# A nanobody against a Xanthocytophaga thioredoxin family protein

A surface that mixes oily side chains with charged ones poses a double problem: a binder must cover the nonpolar parts without stranding a charge or an amide away from water. The site considered here was such a surface, spread over helices, strands and loops of a thioredoxin family protein from Xanthocytophaga, possibly a single domain of it. All structures and all shifts in binding were computed, and none was measured.

Target sequence: MKKISELDFSNEVIQTDGLQIVHFYNPYSSHSNDTDMILEELYKTHNDVNFFKINLLHCGMLCDRYGISLPCVLVFENGVLQDLLQDVITKDTLVTKLTSLLSSN

Starting nanobody: EVQLQASGGGFVQPGGSLRLSCAASGSTRRFLAMGWFRQAPGKEREFVSAIIDVSGVRSYYADSVKGRFTISRDNSKNTVYLQMNSLRAEDTATYYCAPGGPFNNKGAERYWGQGTQVTVSS

A model of the two together, with the target as the first chain:
Amino acid sequence: MKKISELDFSNEVIQTDGLQIVHFYNPYSSHSNDTDMILEELYKTHNDVNFFKINLLHCGMLCDRYGISLPCVLVFENGVLQDLLQDVITKDTLVTKLTSLLSSN
Amino acid sequence: EVQLQASGGGFVQPGGSLRLSCAASGSTRRFLAMGWFRQAPGKEREFVSAIIDVSGVRSYYADSVKGRFTISRDNSKNTVYLQMNSLRAEDTATYYCAPGGPFNNKGAERYWGQGTQVTVSS
């Protein structure tokens, strides 16, 4: 799963077609570690989806623009923010969400 | 395909007010970031305002409209509003709503429906 900075965000997420999943992680949070493990597993099985992670402690501009104050997973489709997945998330919930988004296209 | 319908435009004198509405059609999907954009004849579309609800509600405004325009959202109706006060001639444009927040992204253009005309003239 590709680690990006807020400087890369526009090119990698906003200006890119298709589905982008962005994990805003806190390196000191066990919930972020659990979410990261789930996303890494899905990354291996979903080649048509782009997965990114960005350090929440180093993305002040994006956090201000999106009102992000806690670890979360944002779902972008064709550069448009489609969904928010909060802290603790199950693999089944995320798979269900991805299936819905891909089938609507 | 989801399209966003802007409504509420009209003719108004300088100093007047209008309230625009933006509603989604054909989708149950909720957009966490919604924006207002406008385009005057012969000019490029420009950002006006955005509302984002990720870890709390945050609103953005172009410098030209700060203090005069207020964006708001009614989640129960999946509707976004733009209250425009103290209107000026330079606010004359077609107003569009789209997902995407304050970022200029090409993907948001897929959701633009017909805009609503705002004309400020004496």

Positions were numbered sequentially along each chain, without an antibody numbering scheme. Each mutant was made from, and compared with, the best design up to that point, called the parent sequence. The starting nanobody had no reliably modelled position on the target.

## 1. R30H, L32H and I52W

What R30H and L32H in CDR1, together with I52W in CDR2, did to predicted binding was weaken it. The changes put aromatic rings in place of a cation and two aliphatic side chains. Neither mutant nor parent could be placed with confidence, so contacts offered no explanation, and the changes were dropped.

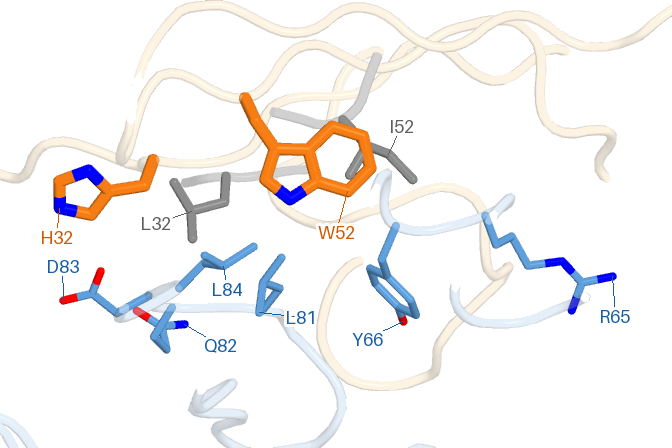
L32H and I52W near target R65, Y66 and L81 to L84, with old side chains gray, new ones orange and target residues blue. Dashes in these pictures mark polar contacts in a single prediction; some don't hold up in repeat predictions, and the text doesn't count them.

## 2. A33V and Y111D

Given A33V in CDR1 and Y111D in CDR3, the mutant was expected to fall short of the parent sequence in binding. One change added branched bulk and the other traded a ring for an acid. With the docking still uncertain, neither could be singled out, and neither was kept.

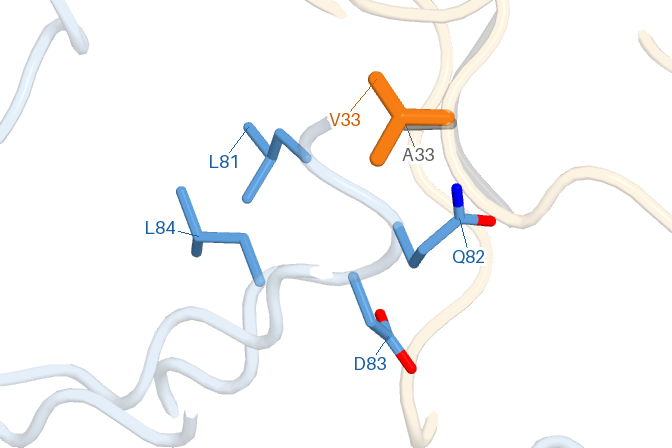
A33V near target L81 to L84, with the old binder laid onto the new pose.

## 3. F31L

The F31L mutant showed reduced binding in the prediction. Leucine kept this CDR1 position nonpolar but gave up the flat aromatic face. There were again no trustworthy contacts to say why that mattered, and F31 stayed.

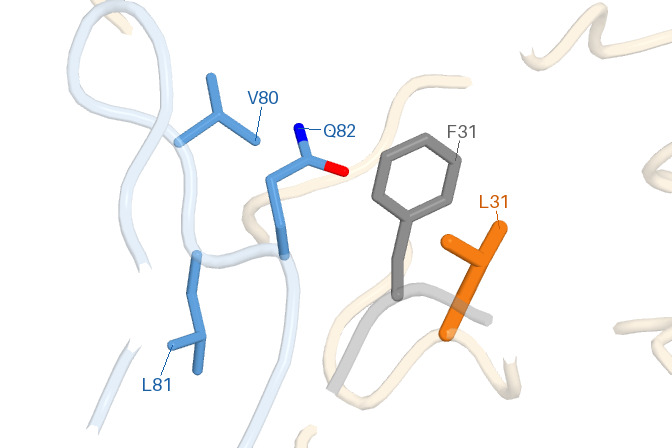
F31L beside target V80, L81 and Q82.

## 4. F103D

It would seem that F103D, in CDR3, left predicted affinity higher. A well-defined complex emerged, in which the new aspartate formed a salt bridge with the target's helical R65 and lay against its I14. Pairing a short acid with that arginine plausibly anchored the loop in a way phenylalanine could not. This mutant became the parent sequence.

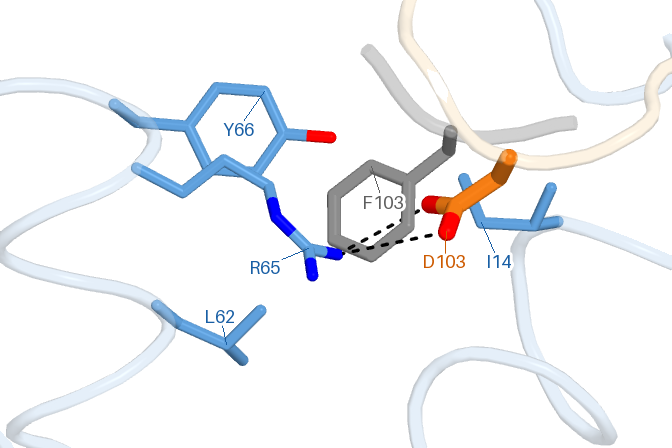
F103D with target I14, L62, R65 and Y66.

## 5. P99S

For the binder carrying P99S, the modelled association was strongly disfavored relative to the parent sequence. P99, at the start of CDR3, had rested on the target's strand residue V80, whereas the serine mutant lacked a dependable binding position. Serine is more polar and frees a backbone that proline restrains, so it may have cost both the contact and the loop's shape. Proline was retained.

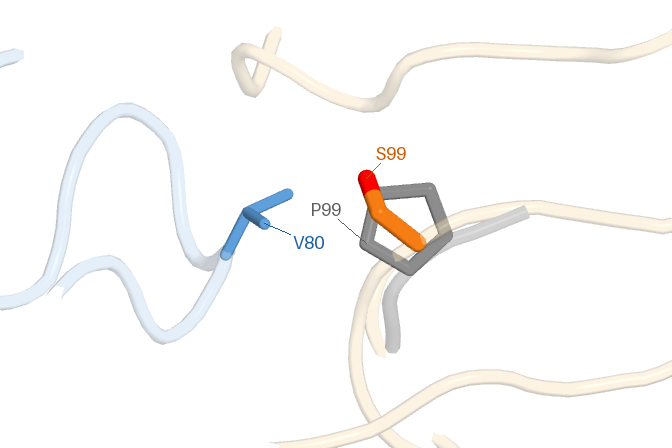
P99S near target V80, with the mutant laid onto the earlier design's pose.

## 6. S55F, N105I and K106R

The combined effect of S55F in CDR2 and N105I and K106R in CDR3 was to strengthen predicted binding. S55 had hydrogen-bonded to target Q86 and the backbone of G67. Phenylalanine instead settled against target I68, L70, C72 and L84, a nonpolar patch well suited to a large ring.

N105 had touched target I14 and G79 and hydrogen-bonded to the G79 backbone. I105 made no lasting contact, but the binder's neighboring N104 took over the interactions with G79. R106 formed a salt bridge with target D17, where lysine had found no steady partner. The buried ring was an attractive explanation, but no change was tested alone. All three were carried forward.

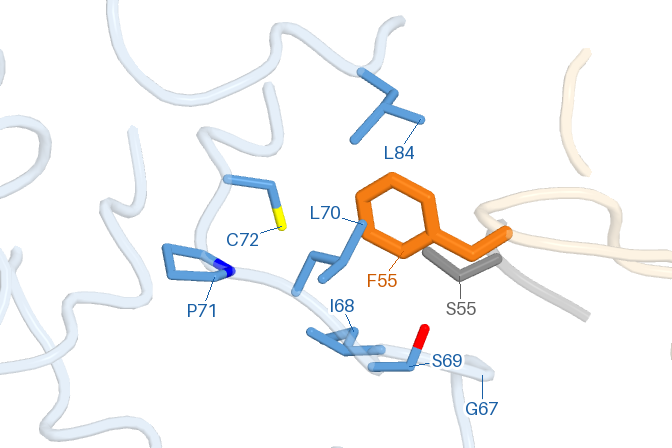
S55F with target G67 to C72 and L84.

## 7. V54A and N104L

With V54A in CDR2 and N104L in CDR3, the mutant was expected to surpass the parent sequence in binding. Alanine kept valine's contacts with target Y66 and L84. L104 gave up the hydrogen bond to the target's G79 backbone but lay against both G79 and I14.

Nearby, the binder's F55 gained a backbone-to-backbone hydrogen bond with target Y66 and contact with G67, while losing L70, and its I52 reached R65. The R106 salt bridge to D17 disappeared, as did the contact of binder L32 with target D83. A smaller residue at 54 may have let CDR2 sit closer, though the leucine could equally have supplied the gain. Both changes were kept.

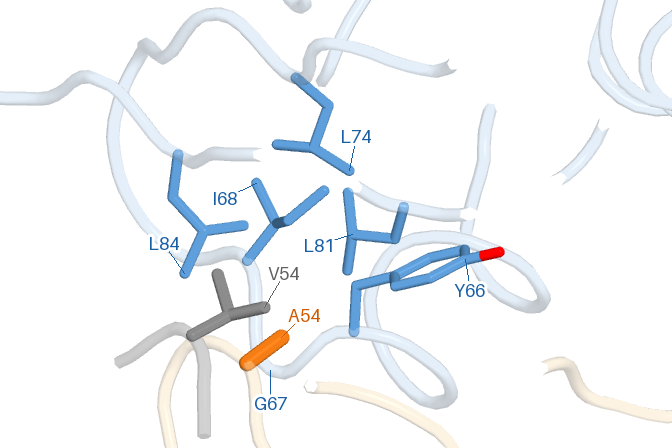
V54A among target Y66, G67, I68, L74, L81 and L84.

## 8. D103F

The D103F mutant showed greatly reduced binding in the model. In the parent sequence, D103 had paired with target R65, touched S10 and I14, and made a backbone hydrogen bond to Q15. Restoring the original phenylalanine left no credible docking. The later gains evidently could not replace the aspartate, which stayed.

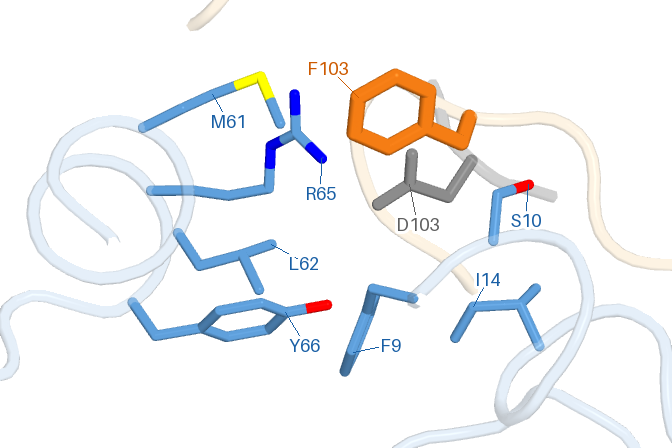
D103F near target S10, I14, R65 and Y66, with the mutant laid onto the earlier design's pose.

## 9. R58D and D103R

Together, R58D and D103R appeared to leave predicted affinity much lower. R58, in CDR2, had hydrogen-bonded to the backbone of target D64 and lain along R65 and G67. The mutant could not be placed reliably. Reversing both charges would have put an acid near D64 and an arginine near R65, so repulsion was plausible at either spot. Both changes were discarded.

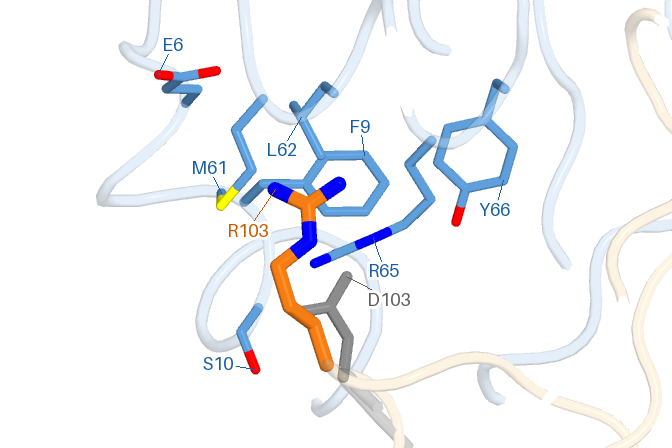
D103R near target S10, L62, R65 and Y66, with the mutant laid onto the earlier design's pose.

## 10. I52D, R58N and D103E

For the binder carrying I52D, R58N and D103E, the computed association was far less favorable than for the parent sequence, and its geometry became uncertain. I52 had covered target R65 and Y66, a role poorly suited to a small acid. Asparagine lacked the reach and charge of R58, while glutamate kept the charge at 103 on a longer arm. Any of these could have mattered, so glutamate itself was not ruled out. None was kept.

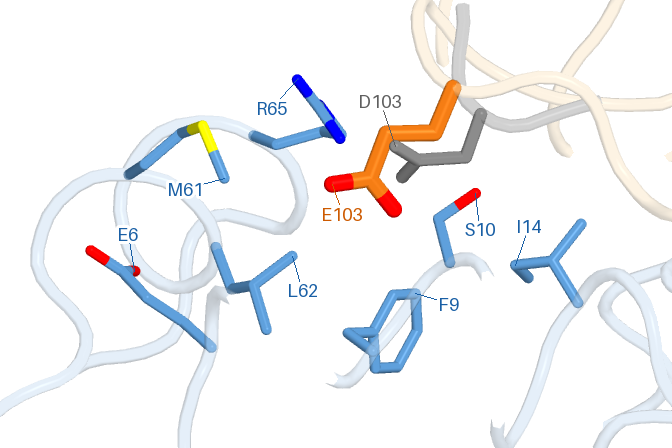
D103E near target S10, I14, L62 and R65, with the mutant laid onto the earlier design's pose.

## 11. R29H, F55Y and D103G

What R29H, F55Y and D103G did to predicted binding was weaken it sharply, leaving no well-defined complex. R29, in CDR1, had hydrogen-bonded to target Q82, and F55 had nestled among G67, I68, C72, L74, L84 and Q86. Tyrosine would have brought a hydroxyl into that largely nonpolar pocket, but glycine also removed the acid that paired with R65, which might have been enough alone. The parent sequence stood.

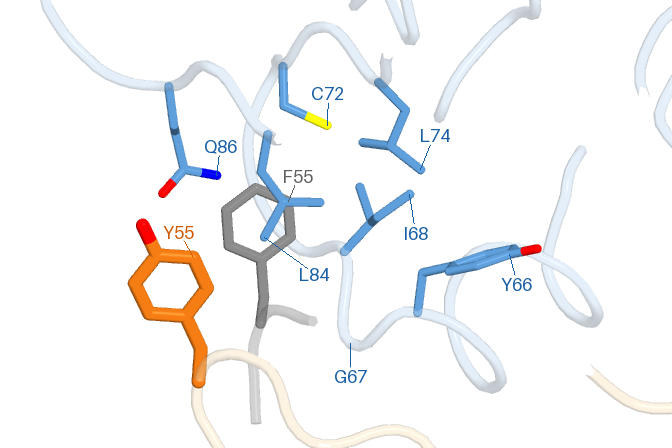
F55Y near target I68, C72, L74, L84 and Q86, with the mutant laid onto the earlier design's pose.

## 12. A54K

Given A54K, the mutant was expected to fall far short of the parent sequence in binding. Alanine had fitted against target Y66 and L84, as valine had before it, but lysine yielded no convincing arrangement. A long, charged side chain probably found neither room nor a partner there. A54 remained.

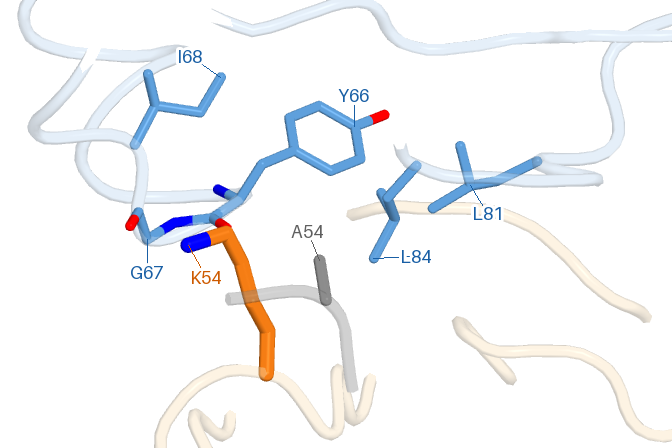
A54K near target Y66, I68, L81 and L84, with the mutant laid onto the earlier design's pose.

## 13. P99L

The P99L mutant showed a large drop in predicted binding and could not be confidently docked. Leucine was nonpolar enough to replace proline against target V80, yet it fared poorly, as serine had. This suggested that proline's compact ring and backbone restraint mattered more than hydrophobicity alone. P99 was kept.

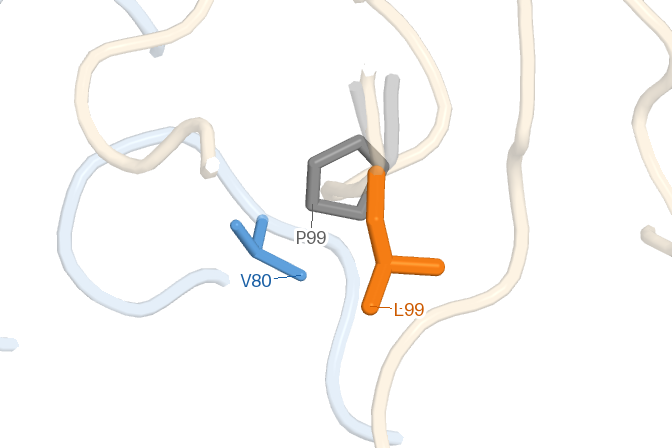
P99L near target V80, with the mutant laid onto the earlier design's pose.

## 14. R58F and L104M

It would seem that R58F with L104M left predicted affinity lower, although the complex remained defined. F58 touched target Y66 and G67 but lost arginine's contact with R65 and its hydrogen bond to the D64 backbone. M104 kept G79 but not I14. Binder A54 also slipped from target L84, and R106 from Q15. The loss may have been shared between the two loops, and neither change was adopted.

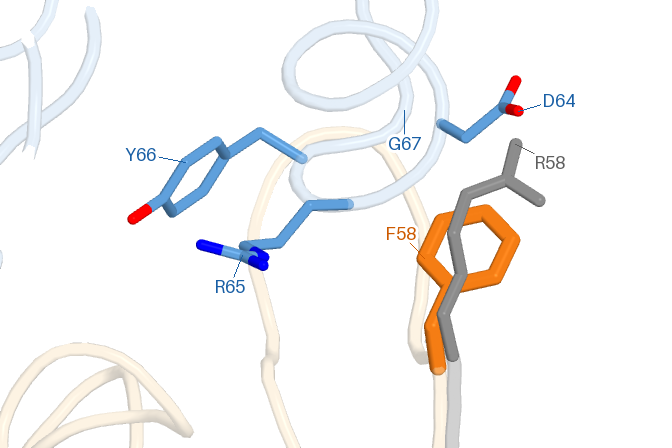
R58F beside target D64, R65, Y66 and G67.

## 15. L32I, R58L and Y111I

With L32I, R58L and Y111I, the modelled association was heavily disfavored relative to the parent sequence, and no reliable placement remained. L32 had rested on target L81, while Y111 had touched V80 and hydrogen-bonded to the N78 backbone. The aliphatic replacements at 58 and 111 could not make side-chain hydrogen bonds, and isoleucine altered the branching at 32. Their separate effects were unresolved, and all were dropped.

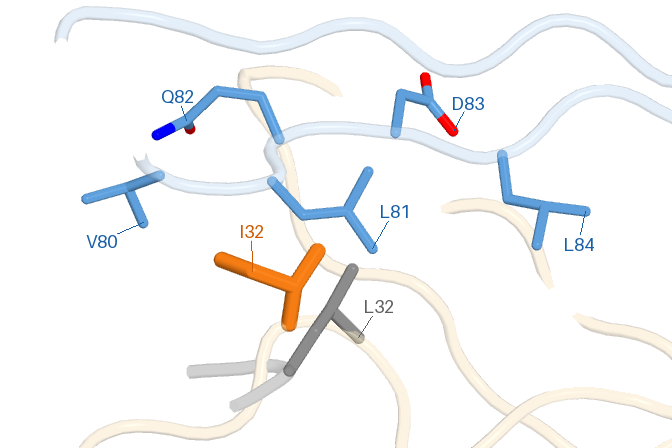
L32I beside target V80 to L84.

## 16. R29K

The effect of R29K on predicted binding was to strengthen it. Arginine had hydrogen-bonded to target Q82, which lysine only grazed. Binder F31 gained contact with target V80, while R58 lost R65 and L104 lost I14. The slimmer cation may have let CDR1 settle differently, but the contacts did not clearly explain the gain. The change was kept.

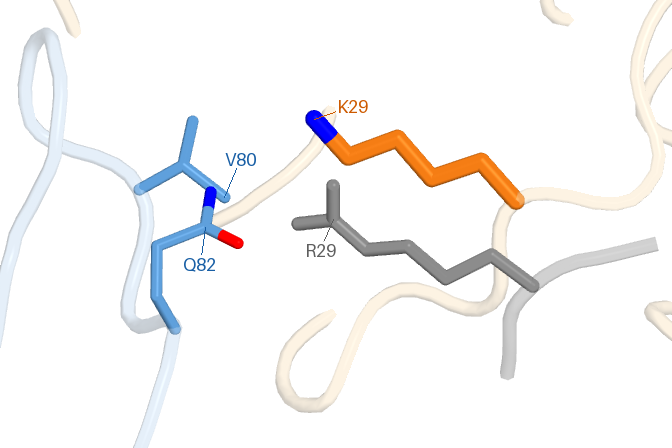
R29K with target V80 and Q82.

## The resulting design

The best design overall carried R29K, V54A, S55F, F103D, N104L, N105I and K106R. It was predicted to bind far better than the starting nanobody, with moderate confidence in the modelled interface.

Final sequence: EVQLQASGGGFVQPGGSLRLSCAASGSTKRFLAMGWFRQAPGKEREFVSAIIDAFGVRSYYADSVKGRFTISRDNSKNTVYLQMNSLRAEDTATYYCAPGGPDLIRGAERYWGQGTQVTVSS

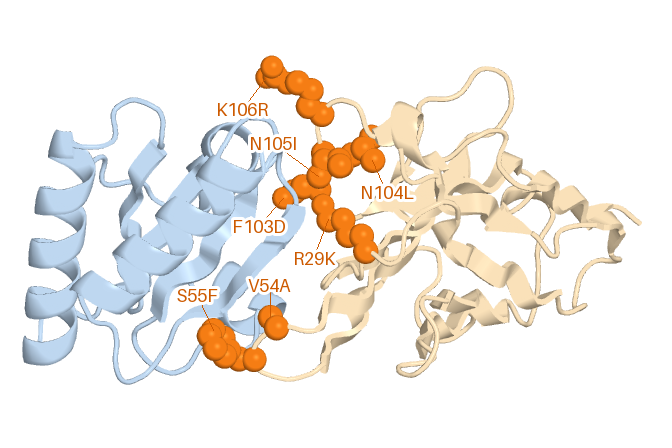
The whole final complex, with the target pale blue, the binder pale orange and side chains that differ from the start as orange spheres.

## What this target asked of a binder

The predictions favored an aspartate at binder position 103, paired with target R65 beside I14, and a proline at 99 against target V80. Single changes supported both. In CDR2 they favored a small nonpolar residue at 54 against Y66 and, on evidence from combined changes only, a phenylalanine at 55 in the pocket lined by I68, C72, L74 and L84.

Around these, the favored design kept I52 over target R65 and Y66, R58 bonded to the D64 backbone, and nonpolar F31 and L32 along the target's V80 to Q82. Binder P102, I105 and R106 met target R65, G79 and the Q15 backbone, respectively. Lysine was preferred to arginine at 29, for unclear reasons.

The predictions argued against phenylalanine at 103, serine or leucine at 99, lysine at 54 and, in the starting sequence, leucine at 31. Every mutant that replaced R58 also fared worse, though always alongside other changes. Overall, they favored a short acid facing the target's arginine, a restrained CDR3 and closely fitted nonpolar side chains over the strands.